The target is 2-hydroxyhepta-2,4-diene-1,7-dioate isomerase.

Target sequence: MKLARFGAIGRERPALVDDNGRLRDVSSVVPTFDPTTLTAPTLAALRRLDPTDFPLVPARTRLGTPWAGISKYIGIGLNYRDHALETGAQLPTEPVVFLKAISCLSGPNDPIIRPPESTRLDWEVELGIVIGRRASHVSQADALSCVLGYCLLNDVSERGFQKDRGGGQWTKGKGCDSFGPVGPWLVTRDEVPDPAALRLWLTVNGETMQDGSTAEMVFGVAELVSHVSRFMTLMPGDLIATGTPAGVGMGKTPPRYLQPGDEVHLGIDGLGEQRQRVIDWNSGR

Starting binder sequence: SKLFLLFQIIIEEYADTNDDDEDEIDEFVKELLDILKQGFSAEELERRAREAIRRFKRRMRRKRQ

This is the structural model for those sequences.
């Protein structure tokens, strides 16, 4: 099942994706998708609906985040063998864990805002893990049972804030407003039988920047969920960005960064696509 | 609508659930939707749905013990 939300910021409505890839408005049966409605019985009931019984959403309608009520957005650094090589970093012996501020979350096609003082704005296509069940100190064998599904993420980063101004912490560079596009879909786990066999890609202005595979992940989905659950309770609706493949702007020779007017286009097999325009923080001022 | 009512009962009863027996949950939800298809009044539908939920919750507690 593919879940989405559509409409204006703060007024998003729940939708199912039908067999033709179109959105069907299900707000007549659920108020939204959040931790209270993304439960196993509610999802089982949603799965038994005929989407053709529900109104079509117009194709040009804004998409929001596929669910609300996210309590944590966790990122994993240096989790791709090819990406670590391109940056000259050693492969970590355990997952590198950071947080993105919840205020950074945005719809999959919402603009990326270049913040004040930014000169090194960068892209990162990532597989997202969506938590469906509370997890605390879970084993790898039990970890996948805690996963609701997967989504496409752009882990937007400001490299100066992240590396030069962070004091050893990445928070400044990862959590600015608009730095967390999510969606277009929350795809339930049953539709992604092998999350380690997915192609990820990203273009800037039609030029391929990233073209990789989740097979290059150092730490897989079960290992990441198990590991992170040892340091914080994972709650239903929590999001884990699993890392990015080679081809980030910082890794280019010469380095390349996003500028106002640029268009970012990205996808993961079976998880849909995102498209963001880059705008300056003072646009229309 | 009666479909909306049934969904609200499911959401209310399971807002904080951590149950992971997917096969039992799927068969239970099928039972609830079959009750909906029988064309009861909204009042009778709610009564039957809540009884089925109580029986299911008792069964799941016994399985976990």
């Amino acid at each position: 099942m593919k879940l989405a939300r559509f409409g204006a910021i703060g007024r998003e409505r729940p939708a199912l994706v039908d067999d033709n890839g179109r959105l069907r408005d299900v707000s007549s049966v659920v108020p939204t998708f959040d931790p209270t409605t993304l439960t196993a019985p509610t999802l089982a009931a949603l799965r038994r609906l005929d989407p053709t019984d529900f109104p079509l959403v117009p194709a040009r309608t804004r998409l929001g985040t596929p669910w609300a009520g996210i309590s944590k957005y966790i990122g994993i650094g240096l989790n791709y063998r090819d990406h670590a090589l391109e940056t000259g970093a050693q492969l970590p012996t355990e997952p590198v864990v950071f947080l993105k501020a919840i205020s950074c979350l945005s719809g999959p096609n919402d603009p990326i805002i270049r913040p004040p003082e930014s000169t090194r704005l960068d892209w990162e296509v990532e597989l997202g893990i969506v938590i469906g069940r509370r997890a605390s100190h879970v084993s790898q064998a039990d970890a996948l049972s805690c996963v609701l599904g997967y989504c496409l993420l752009n882990d937007v980063s400001e490299r100066g804030f992240q590396k030069d101004r962070g004091g050893g912490q990445w928070t400044k560079g990862k959590g600015c407003d608009s730095f967390g596009p999510v969606g277009p879909w929350l795809v339930t786990r049953d539709e992604v039988p092998d999350p380690a066999a997915l192609r990820l890609w990203l273009t800037v202005n039609g030029e391929t920047m990233q073209d990789g595979s989740t097979a290059e992940m150092v730490f897989g989905v079960a290992e990441l969920v198990s590991h992170v659950s040892r340091f914080m309770t994972l709650m239903p609706g929590d999001l884990i960005a699993t890392g990015t493949p080679a081809g980030v702007g910082m890794g280019k020779t010469p380095p390349r960064y996003l500028q106002p007017g640029d268009e970012v286009h990205l996808g993961i097999d079976g998880l849909g696509e995102q498209r963001q325009r880059v705008i300056d923080w003072n646009s229309g001022r | 609508s009666k479909l909306f009512l049934l969904f609200q009962i499911i959401i209310e009863e399971y807002a904080d659930t951590n149950d992971d027996d997917e096969d039992e949950i799927d068969e239970f939800v099928k039972e609830l939707l079959d009750i909906l298809k029988q064309g009861f009044s909204a009042e009778e539908l709610e009564r039957r749905a809540r009884e089925a939920i109580r029986r299911f919750k008792r069964r799941m507690r016994r399985k976990r013990q």

All structures and binding outcomes here are computed predictions, not measurements.

## Candidate 1

Q: How does Ile11Val, in the binder's first helix, compare with the starting design?

A: It scores below the start, so Ile11 stays. Valine still meets target Thr37 and adds Thr36, while binder Phe4 gains target Ser28. However, binder Gln8 loses its hydrogen bond to the backbone of target Val29, and binder Glu22 its salt bridge to target Arg189. These losses may outweigh the gains.

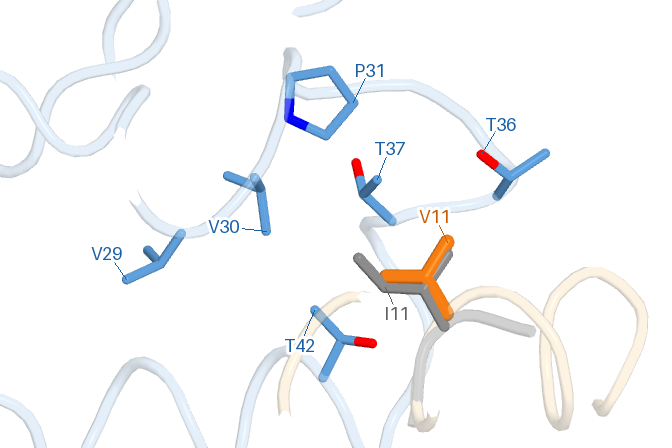
Ile11Val, with the old side chain gray, the new one orange, and target residues including Thr36 and Thr37 blue. These views use one predicted model apiece and draw its polar contacts as dashes; the text counts only contacts that most of the models share.

## Candidate 2

Q: What does Ile11Leu do at the same position?

A: It is predicted to be severely damaging and is dropped. Isoleucine rests against target Thr37, but the leucine variant cannot be placed reliably, leaving no contacts to compare. Together with valine, this suggests that both size and branching matter here.

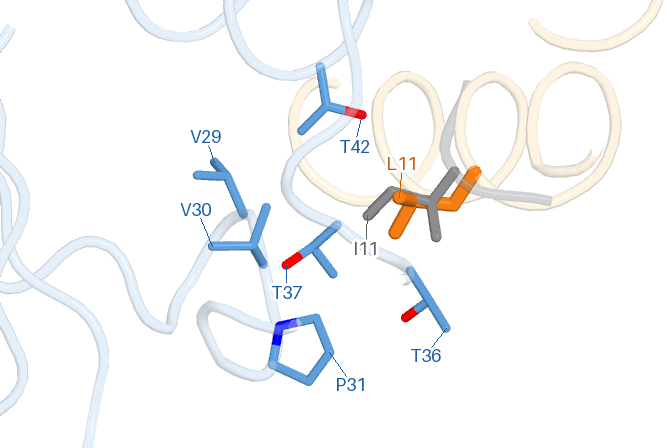
Ile11Leu, shown with target Val29, Val30, Thr36 and Thr37.

## Candidate 3

Q: How does Leu33Phe, in the binder's second helix, fare?

A: It scores far above the start and becomes the best design so far. Leucine lies against target Arg48; phenylalanine keeps that contact and also reaches Ala45. The broad ring probably covers more of this target helix, where alanine's methyl group and arginine's long side chain offer packing surface.

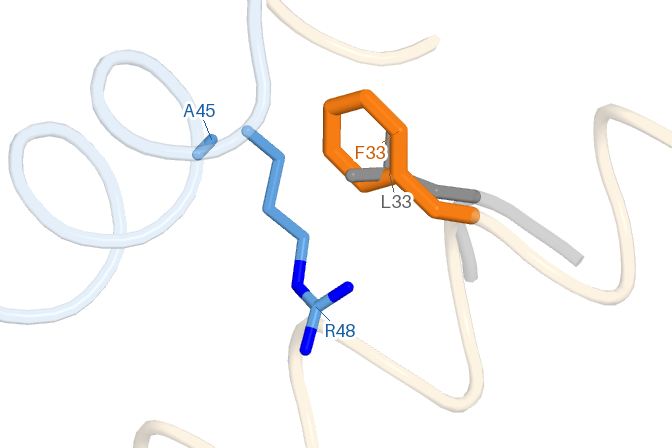
Leu33Phe beside target Ala45 and Arg48.

## Candidate 4

Q: What follows from Tyr14Met in the first helix?

A: The edit is predicted to be advantageous and is carried forward with Phe33. Both side chains sit against target Pro41, so the contacts alone do not explain the gain. Flexible, nonpolar methionine may fit the proline ring more comfortably.

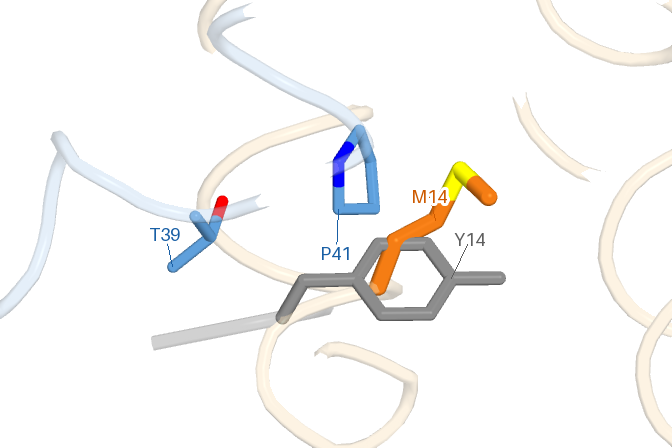
Tyr14Met with target Thr39 and Pro41.

## Candidate 5

Q: What is the effect of Glu22Gln in the second helix?

A: It scores about level with the best design so far, and Glu22 stays. Neutral glutamine gives up the salt bridge to target Arg189 and only grazes target Ala40, Ala44 and Arg47. The bridge seems to contribute little, as is common for charge pairs exposed to water.

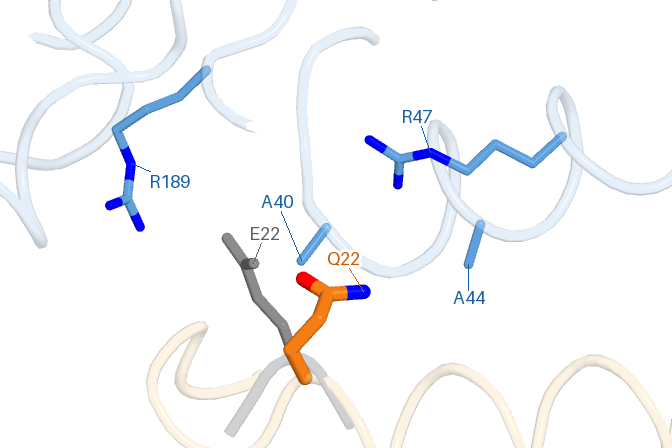
Glu22Gln with target Ala40, Ala44, Arg47 and Arg189.

## Candidate 6

Q: How do Phe4Lys, in the first helix, and Asp20Leu, in the following loop, fare together?

A: The pair scores above the best design so far, and both edits are kept. Position 4 shifts its contact from target Val29 to Ser28. Position 20 trades a salt bridge with target Arg133 for a hydrogen bond from its own backbone to that residue. Binder Gln8 loses its hydrogen bond to target Val29, so that bond appears dispensable. Neither edit is tried alone, so neither can take the credit.

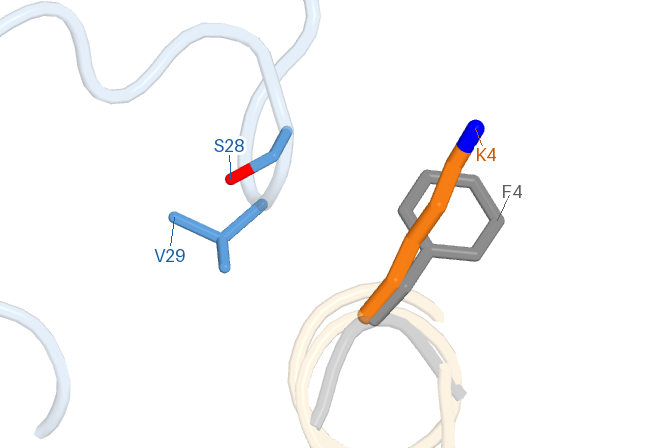
Phe4Lys beside target Ser28 and Val29.

## Candidate 7

Q: What happens with Leu3Lys, near the start of the first helix?

A: It is predicted to be tolerated, without benefit, so Leu3 remains. Lysine contacts target Val29 and Leu49 just as leucine does. Its hydrocarbon stem can probably stand in for leucine while the charged tip stays in water.

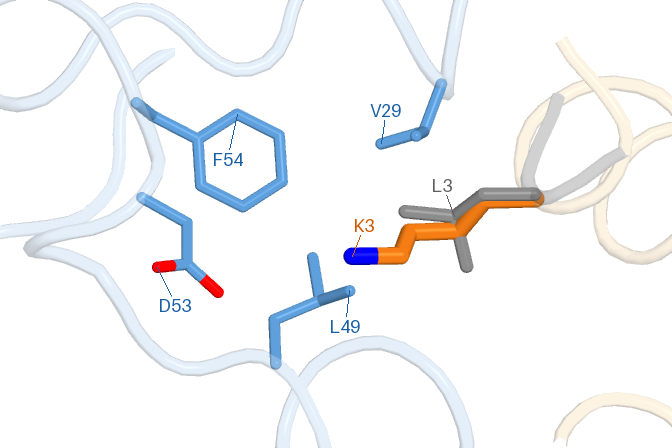
Leu3Lys with target Val29, Leu49, Asp53 and Phe54.

## Candidate 8

Q: What comes of pairing Phe7Leu in the first helix with Phe33Trp in the second?

A: Predicted binding is about unchanged, and neither edit is kept. Binder Phe7 spans target Val29, Val30, Ala45, Leu46 and Leu49, whereas leucine reaches only Ala45. Tryptophan at 33 retains target Ala45 and Arg48 and adds Leu49. Elsewhere, binder Ile11 gains target Thr42, while binder Lys4 and Val29 lose target Ser28 and Pro41, respectively. The larger ring may offset the smaller side chain on this hydrophobic patch, though their separate effects are unknown.

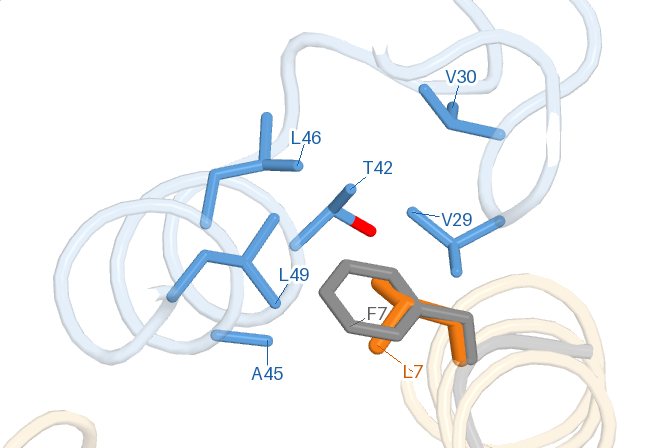
Phe7Leu among target Val29, Val30, Ala45, Leu46 and Leu49.

## Candidate 9

Q: How does the binder respond to Asn18Asp, at the end of the first helix, plus Leu20Phe in the loop?

A: The combination is predicted to be neutral and is set aside. Asn18 touches target Thr39 and hydrogen bonds to the backbones of target Ala40 and Gly132. Aspartate, lacking the amide donor, keeps only the bond from its own backbone to target Arg133. Phenylalanine at 20 loses leucine's backbone bond to Arg133 and finds no lasting contact. The contacts do not explain why these losses cost so little.

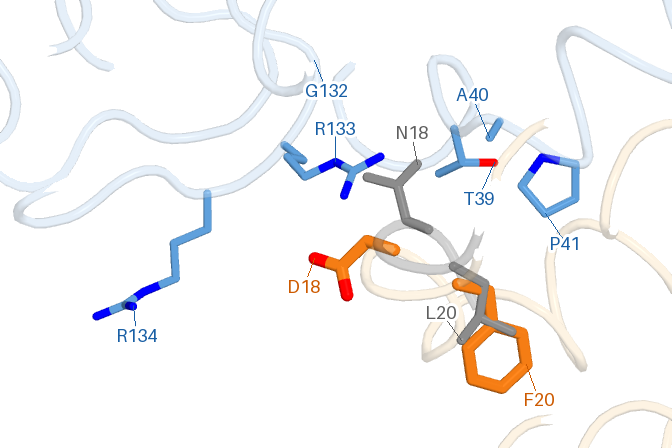
Asn18Asp and Leu20Phe with target Thr39, Ala40, Gly132 and Arg133.

## Candidate 10

Q: Where does Glu22Leu, in the second helix, rank?

A: It roughly ties with the best design so far and is not adopted. Leucine loses the salt bridge to target Arg189 and merely brushes target Ala40, while the backbone of binder Asp26 gains a hydrogen bond to target Arg48. As with glutamine, the charge at 22 looks optional.

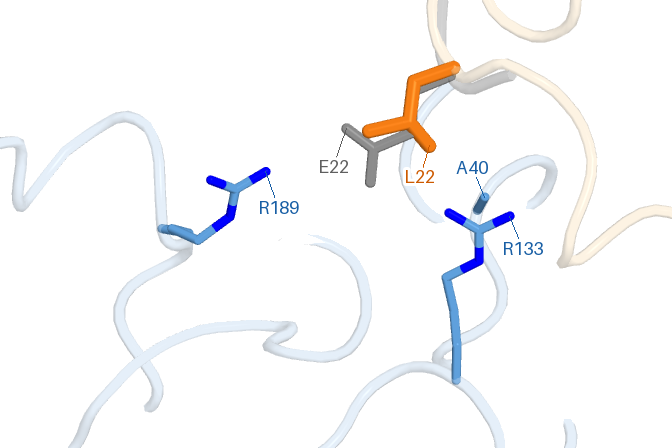
Glu22Leu with target Ala40, Arg133 and Arg189.

## Candidate 11

Q: What does Phe33Tyr do in the second helix?

A: Tyrosine is predicted to be tolerated but no better, so Phe33 stays. The ring still lies against target Ala45 and Arg48, and the hydroxyl adds a hydrogen bond to the Ala45 backbone. That bond may only repay the cost of taking the hydroxyl out of water.

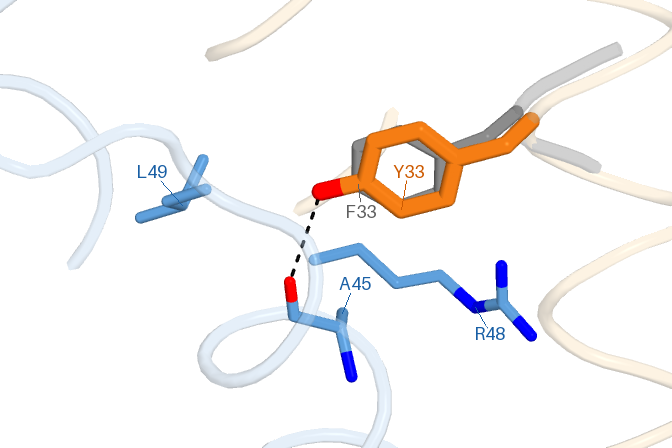
Phe33Tyr beside target Ala45, Arg48 and Leu49.

## Candidate 12

Q: How does Lys37Asp, a charge reversal in the second helix, fare?

A: The prediction hardly moves, and Lys37 is retained. Lysine sits near the positive charge of target Arg48, whereas aspartate makes no consistent target contact. Any repulsion relieved is probably weak, and no salt bridge takes its place.

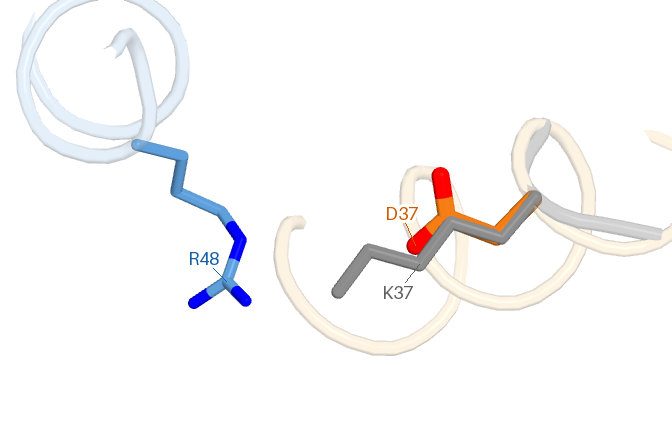
Lys37Asp with target Arg48.

## Candidate 13

Q: What results from Asp19Asn in the binder's loop?

A: It scores on a par with the best design so far, which keeps Asp19. Either side chain only skims target Arg133, so removing the charge probably has little to disturb.

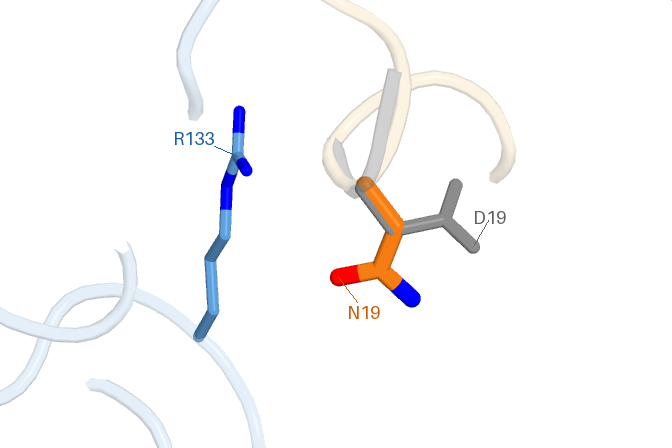
Asp19Asn with target Arg133.

## Candidate 14

Q: How do Met14Trp in the first helix and Leu20Ile in the loop perform?

A: Together they are predicted to be damaging, and both are dropped. Tryptophan still meets target Pro41, but isoleucine loses the backbone bond to target Arg133. Binder Asn18 also loses target Thr39 and its hydrogen bonds to Ala40 and Gly132. A bulky ring or a β-branched loop residue might displace this end of the helix. The cause is uncertain, since candidate 9 loses similar contacts without penalty.

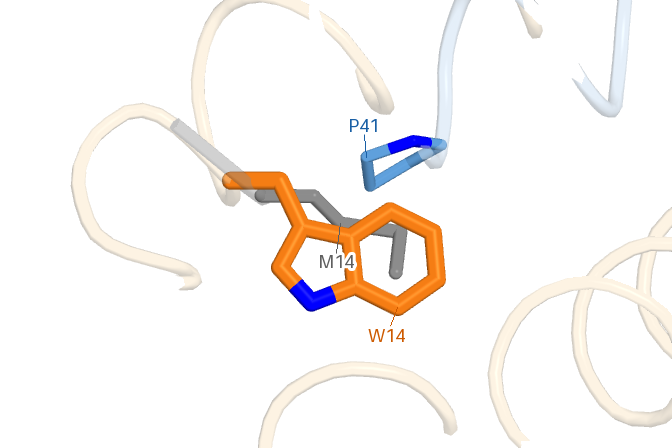
Met14Trp beside target Pro41.

## Candidate 15

Q: What is the effect of Lys30Arg in the second helix?

A: It is predicted to make little difference, so Lys30 stays. Both residues lie against target Arg48, and arginine also brings its positive charge close. Arginines can stack despite their like charges, which may explain the tolerance.

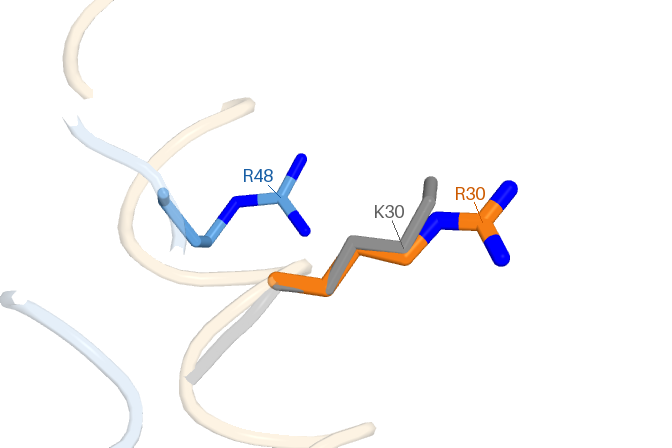
Lys30Arg beside target Arg48.

## What this target wants

The best design overall carries Phe4Lys, Tyr14Met, Asp20Leu and Leu33Phe. It scores far above the start, and its interface is predicted with confidence.

Final binder sequence: SKLKLLFQIIIEEMADTNDLDEDEIDEFVKELFDILKQGFSAEELERRAREAIRRFKRRMRRKRQ

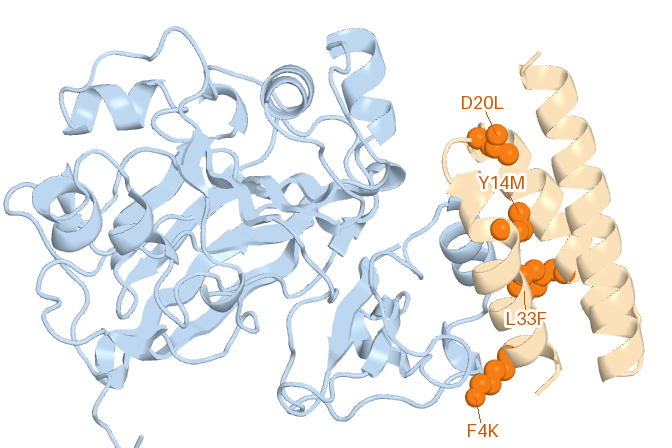
The whole final complex, with the target pale blue, the binder pale orange, and side chains that differ from the start as orange spheres.

The predictions favor well-fitted nonpolar packing on the target's helical stretch from Ala40 to Leu49 and the nearby loop. Binder position 33 does well with an aromatic ring, phenylalanine or tyrosine, over target Ala45 and Arg48. Position 11 favors isoleucine against target Thr37, and position 14 favors methionine over tyrosine against target Pro41. Binder Phe7 covers a broad hydrophobic patch, and leucine there is known to be tolerated only alongside Trp33. Binder Ile10, Ile25 and Val29 add packing around target Pro41, though alternatives are untested.

Binder Lys4 and Leu20 are favored as a pair. Positions 3, 19, 22, 30 and 37 accept the edits tried, so adjusting charge there is expected to offer little. The predictions argue against valine and especially leucine at 11, and against combining tryptophan at 14 with isoleucine at 20.